# Side-chain recognition between a nanobody and 6-carboxy-5,6,7,8-tetrahydropterin synthase

The target was bacterial 6-carboxy-5,6,7,8-tetrahydropterin synthase.

Target sequence: MYVRGEKMKVKIGKEFVWQMSHRLPFHKGLCSNIHGHTYKLRVSIVGEPDENGFLIDFYELMSAVQPIIDQLDHSFVVDSNDTEVIEFLRKNNFRYVIIPSTTTSENLAFWIANQIVEKFQKYPNLEKLIVRFYETFDSFAEVELPLR

Starting nanobody, numbered sequentially along its chain: EVQLVESGGGLVQPGGSLRLSCAASGRTSNLNYMAWYRQAPGKGRELVAGIIGGTSPIYADSVKGRFTISRDNAKNTLYLQMNSLRPEDTAVYYCVASPFLIIGNGDPLPGGDAYWGQGTLVTVSS

All structures were computer models, and all effects on binding were predicted from them rather than measured.

## 1. G53->Y + I102->W

In the nanobody, G53 of CDR2 grazed target P100, while I102 of CDR3 rested against target Q71, in a helix, and V97, in a strand. Predicted binding was greatly reduced when both became aromatic. The mutant had no reliable binding pose. Crowding is a plausible cause, although it could have arisen at either position.

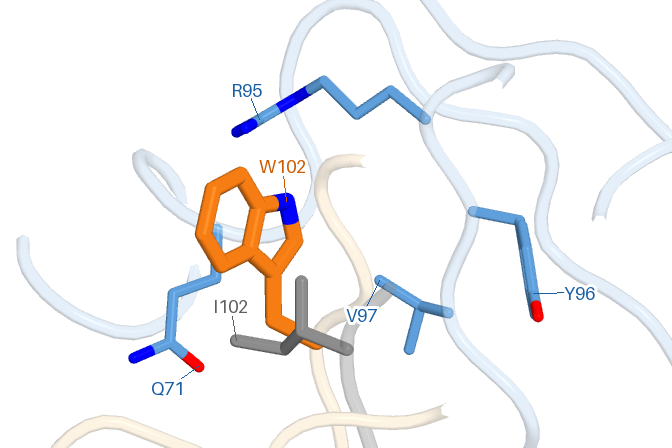
Binder I102->W beside target Q71 and V97, with the old side chain gray, the new one orange and target residues blue. Throughout, dashed lines are the polar contacts of just the one model drawn; the description keeps to bonds found in a majority of the models.

## 2. F100->A + I103->V

In CDR3, F100 nestled among target Q71, V97, W111 and Q115. Binder I103 made a backbone-to-backbone hydrogen bond with target Y96 and lay against Y96 and I98. The double mutant was a poorer predicted binder and could not be placed with confidence. Removing the ring probably cost more nonpolar contact than trimming the isoleucine, but the effects were not separated.

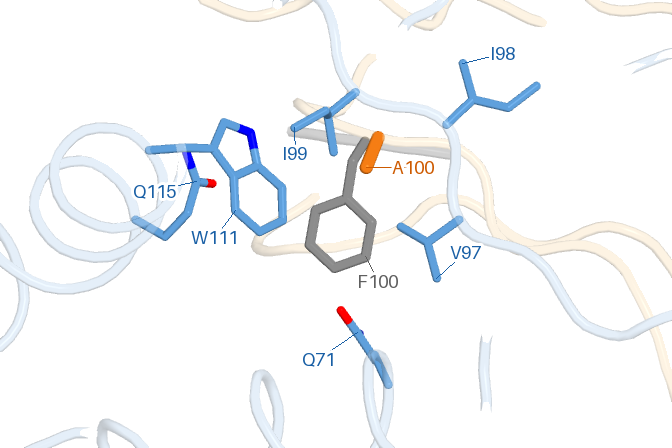
Binder F100->A among target Q71, V97, W111 and Q115.

## 3. I52->V

I52 of CDR2 touched target I98. With valine, predicted binding was essentially unchanged, and the parent sequence was kept. V52 still reached I98, suggesting that the extra carbon was dispensable. Elsewhere, binder N30 settled against target N114 and hydrogen-bonded to its backbone.

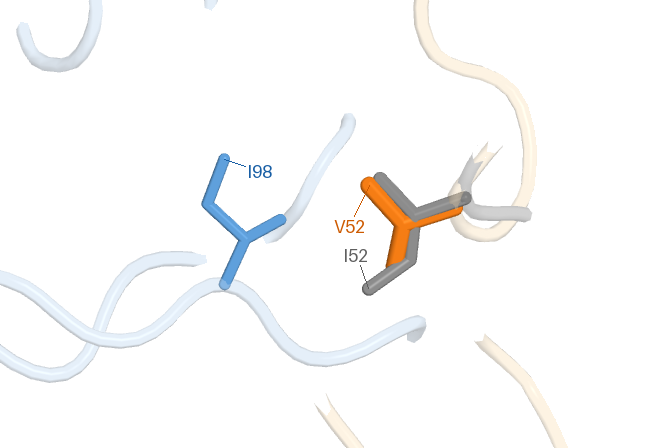
Binder I52->V next to target I98.

## 4. F100->Q

The ring of binder F100 bridged the target's strand, at V97, and its helices, at Q71, W111 and Q115. Glutamine was predicted to weaken binding severely, and no dependable pose emerged. A flexible, polar amide presumably could not replace a flat hydrophobic ring against valine and tryptophan.

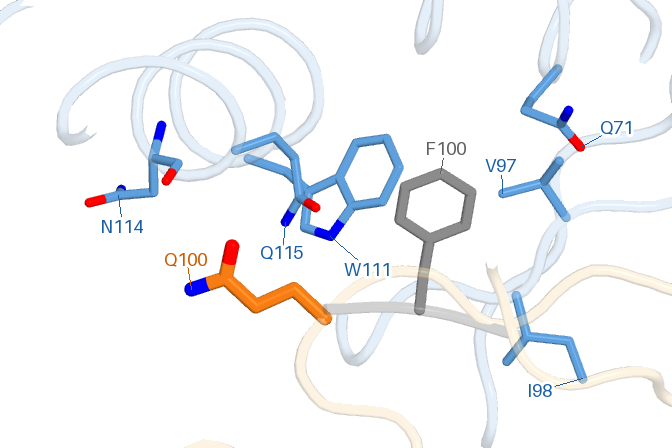
Binder F100->Q with target Q71, V97, W111 and Q115.

## 5. R27->K + L101->S

R27 of CDR1 formed a salt bridge with target E118. L101 of CDR3 leaned on target I98, and their backbones shared a hydrogen bond. By the model, the mutant was far less likely to bind, and its position on the target was uncertain. Lysine keeps the charge whereas serine gives up hydrophobic surface, making L101->S the likelier, though unproven, cause.

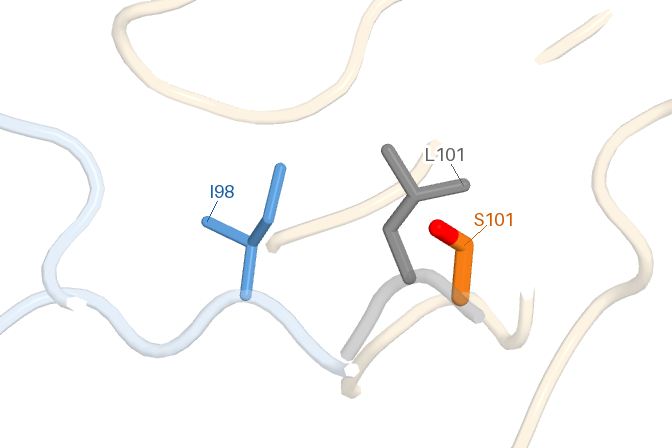
Binder L101->S beside target I98.

## 6. N30->S + G112->S

N30 of CDR1 only brushed target N114, and G112 of CDR3 hydrogen-bonded through its backbone to target Q71. The two serines were predicted to diminish binding sharply, leaving no trustworthy pose. Glycine may have allowed a turn or close approach that serine hindered, although an effect at binder position 30 could not be excluded.

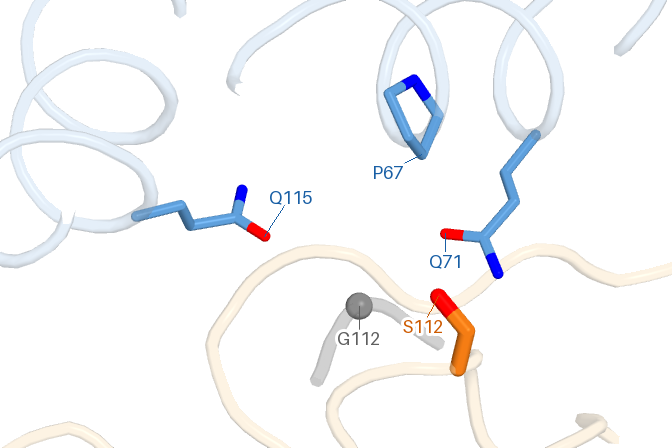
Binder G112->S, overlaid on the parent's pose, near target P67, Q71 and Q115.

## 7. F100->M + L101->Y

Binder F100 occupied the site lined by target Q71, V97, W111 and Q115, while its neighbour L101 paired with target I98. This mutant was a much poorer predicted binder and lacked a convincing pose. Methionine may have filled the ring's space badly, tyrosine may have been too bulky, or both.

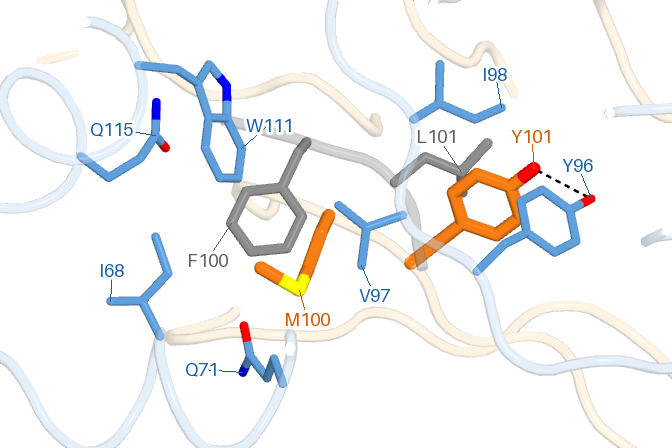
Binder F100->M + L101->Y facing target Q71, V97, I98 and W111.

## 8. G53->D + T55->Y

In CDR2, G53 lay at the edge of target P100, and T55 rested on target loop residue S80. Predicted binding was reduced. Binder D53 made a backbone hydrogen bond to S80, and Y55 reached target T83 and I86. These contacts perhaps failed to repay the cost of replacing a flexible glycine or accommodating a large ring.

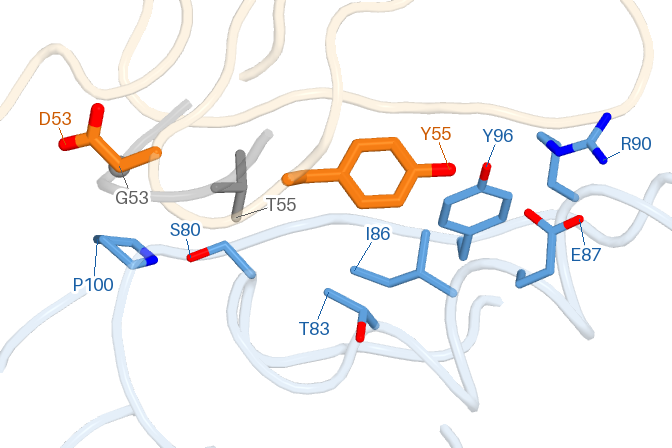
Binder G53->D + T55->Y near target S80, T83, I86 and P100.

## 9. G54->N + I103->V

G54 of CDR2 had no persistent target partner, whereas binder I103 lay along the target strand at Y96 and I98. Predicted binding was improved, and this mutant became the parent sequence. Binder V103 kept its backbone hydrogen bond and packing with Y96 but lost I98, while N54 made no steady contact. The contacts did not explain the gain, and neither substitution could be credited alone.

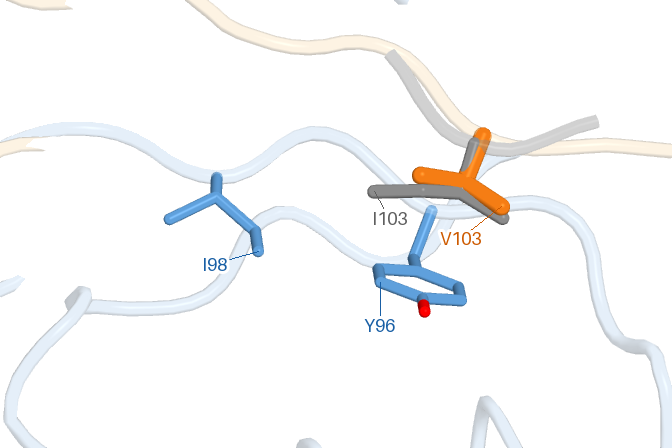
Binder I103->V alongside target Y96 and I98.

## 10. P99->A

P99 of CDR3 sat against target helix residue Q115. Alanine was predicted to weaken binding, even though it still touched Q115. Proline restricts the backbone, so its value may have lain in holding the following CDR3 residues in position.

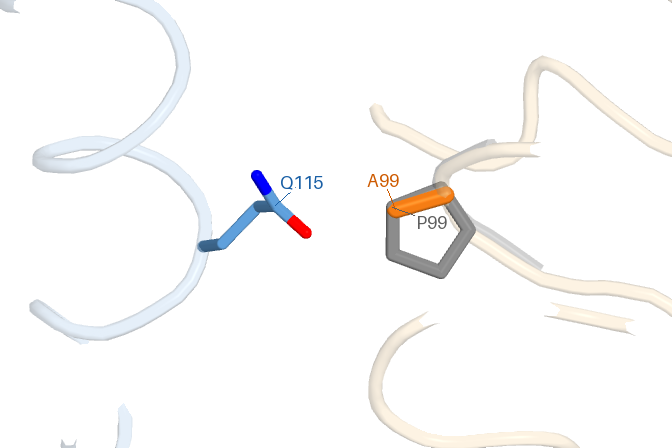
Binder P99->A against target Q115.

## 11. I102->E

Binder I102 covered target Q71 and V97. Predicted binding was greatly reduced with glutamate, and the model found no secure placement. Pressing a carboxylate against valine would strip away water without supplying a countercharge, which probably explains the loss.

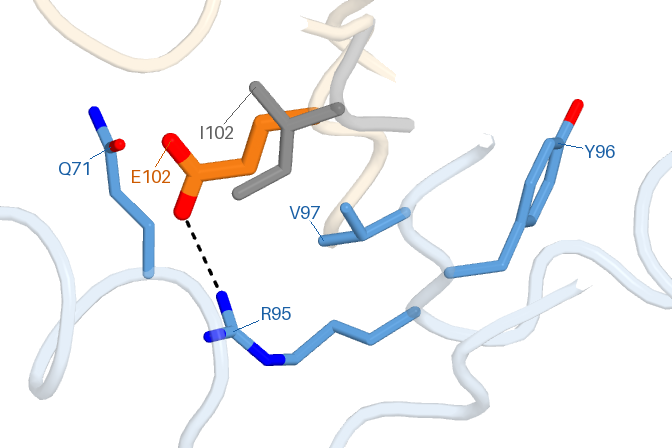
Binder I102->E near target Q71, R95, Y96 and V97.

## 12. N32->F

N32 of CDR1 touched only target P100. Phenylalanine was predicted to strengthen binding greatly and was carried into the parent sequence. Its ring spread across target S80, I98, I99 and P100, where the strand meets adjoining loops. This largely nonpolar patch apparently suited a broad hydrophobic side chain better than a small amide.

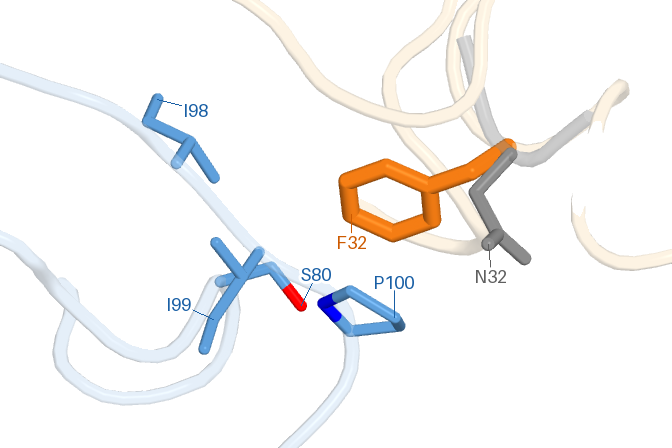
Binder N32->F with target S80, I98, I99 and P100.

## 13. F100->Y

This substitution added a hydroxyl to the binder ring that lay among target Q71, V97, W111 and Q115. The result was a poorer predicted binder. Tyrosine kept those neighbours, added target I68 and I99, and hydrogen-bonded to Q71. Burying or making room for the hydroxyl may have cost more than the bond returned, consistent with a site fitted to an unsubstituted phenyl ring.

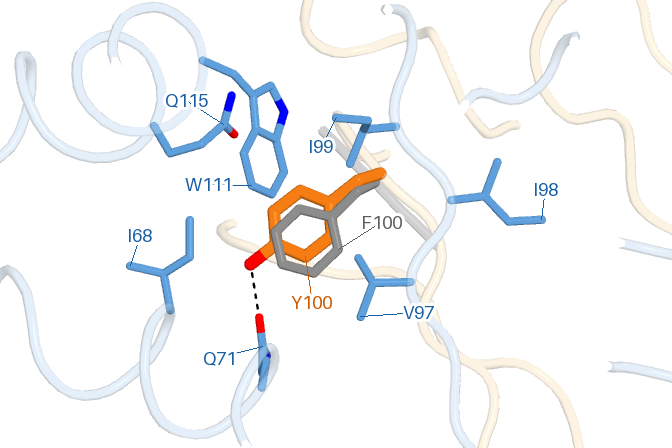
Binder F100->Y among target I68, Q71, V97, I99, W111 and Q115.

## 14. L101->D

Binder L101 engaged target I98 through both packing and a backbone hydrogen bond. Aspartate made the nanobody far less likely to bind, by the model. D101 lost that bond and merely skimmed target Y96, V97 and I98. Binder R27, F100 and I102 lost their packing against target E118, Q115 and V97, respectively, while binder T55, S56 and I58 met target R90. A charge facing isoleucine seems to have disrupted the strand pairing and shifted the whole interface.

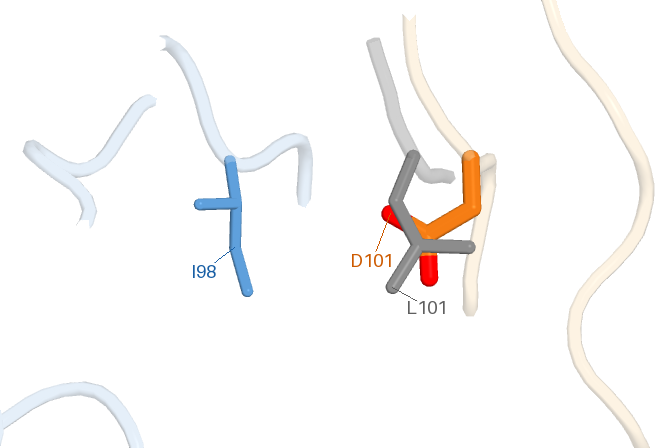
Binder L101->D opposite target I98.

## 15. T55->G + G104->D

Binder T55 contacted target S80, while G104 of CDR3 had no lasting partner. Together, the substitutions were predicted to boost binding, and both entered the parent sequence. Binder D104 lay against target R95 and formed a salt bridge with it. Binder N54 gained a hydrogen bond to the backbone of target S80, and binder N105 gained one to target N93. In CDR2, G55 had no steady contact and I52 left target I98. Charge pairing is an attractive explanation, but a more flexible CDR2 may also have contributed.

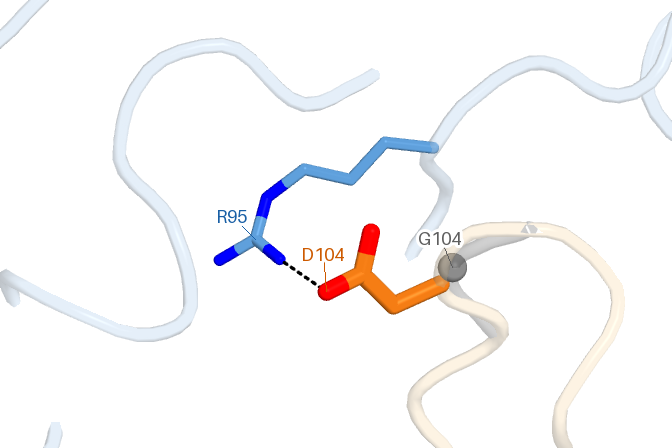
Binder G104->D beside target R95.

## 16. L101->I + V103->L

Binder L101 and V103 paired backbone to backbone with target I98 and Y96, respectively. Predicted binding was sharply reduced. Both hydrogen bonds and the packing survived, and L103 also reached I98, so the contacts offered no clear explanation. Side-chain branching may matter along this strand, although the responsible position was not isolated.

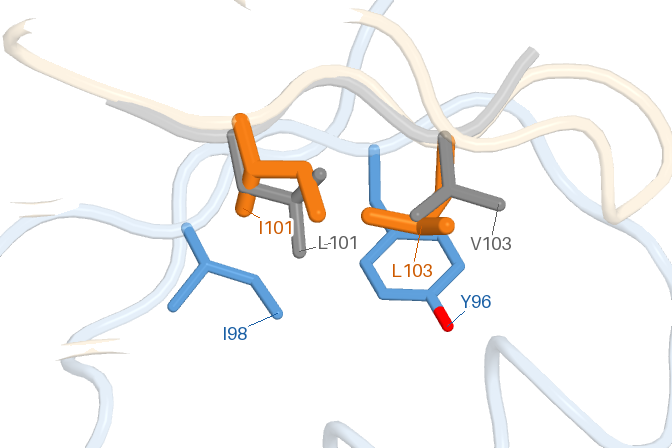
Binder L101->I + V103->L along target Y96 and I98.

## 17. P110->M + D113->Y

In CDR3, P110 scarcely met target Q71, and D113 formed a salt bridge with target K119. Predicted binding was about the same, so the parent sequence was retained. Binder M110 stayed peripheral, while Y113 lay against target I68 and K119 and hydrogen-bonded to the backbones of target S63 and A64. Binder F100 gained contact with target L72, and binder Y115 hydrogen-bonded to target E118. However, binder R27 and N105 lost their links to target E118 and N93. The gains and losses appear to have cancelled.

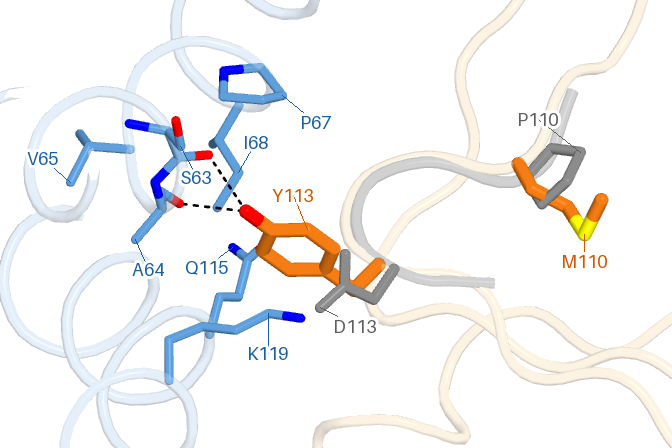
Binder P110->M + D113->Y near target S63, A64, I68 and K119.

## The resulting design

The best design combined N32->F + G54->N + T55->G + I103->V + G104->D. It was a far better predicted binder than the starting nanobody, and its interface was modelled with confidence.

Final sequence: EVQLVESGGGLVQPGGSLRLSCAASGRTSNLFYMAWYRQAPGKGRELVAGIIGNGSPIYADSVKGRFTISRDNAKNTLYLQMNSLRPEDTAVYYCVASPFLIVDNGDPLPGGDAYWGQGTLVTVSS

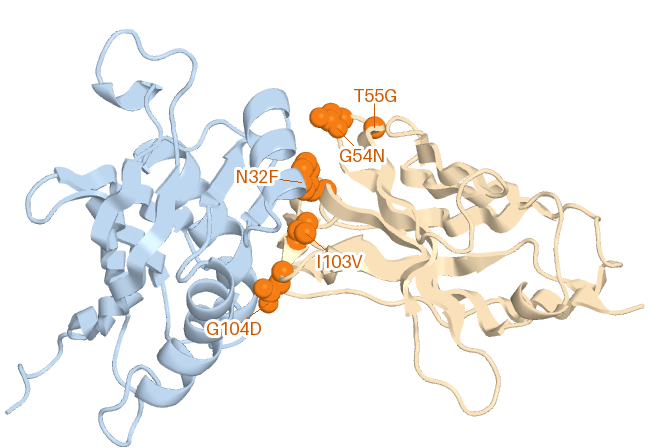
The final complex, with the target pale blue, the binder pale orange and the side chains that differ from the start as orange spheres.

## What the predictions favored

The predictions favored a CDR3 that paired its backbone with target Y96 and I98 and presented closely fitted nonpolar side chains. On the binder, this meant rigid proline at 99, phenylalanine at 100, leucine at 101 and isoleucine at 102, with valine at 103 favored in combination with N54. The clearest single gain came from phenylalanine at binder position 32, covering the patch around target I98 and P100.

Complementary charges bordered this core, with binder R27, D104 and D113 facing target E118, R95 and K119. D104 was favored together with G55, while the other two salt bridges could be traded for different contacts at little predicted cost.

The predictions argued against acidic residues at binder positions 101 and 102, every tested replacement of P99 or F100, and even the conservative pair L101->I + V103->L. They rewarded suitable shape and polarity more consistently than added contacts.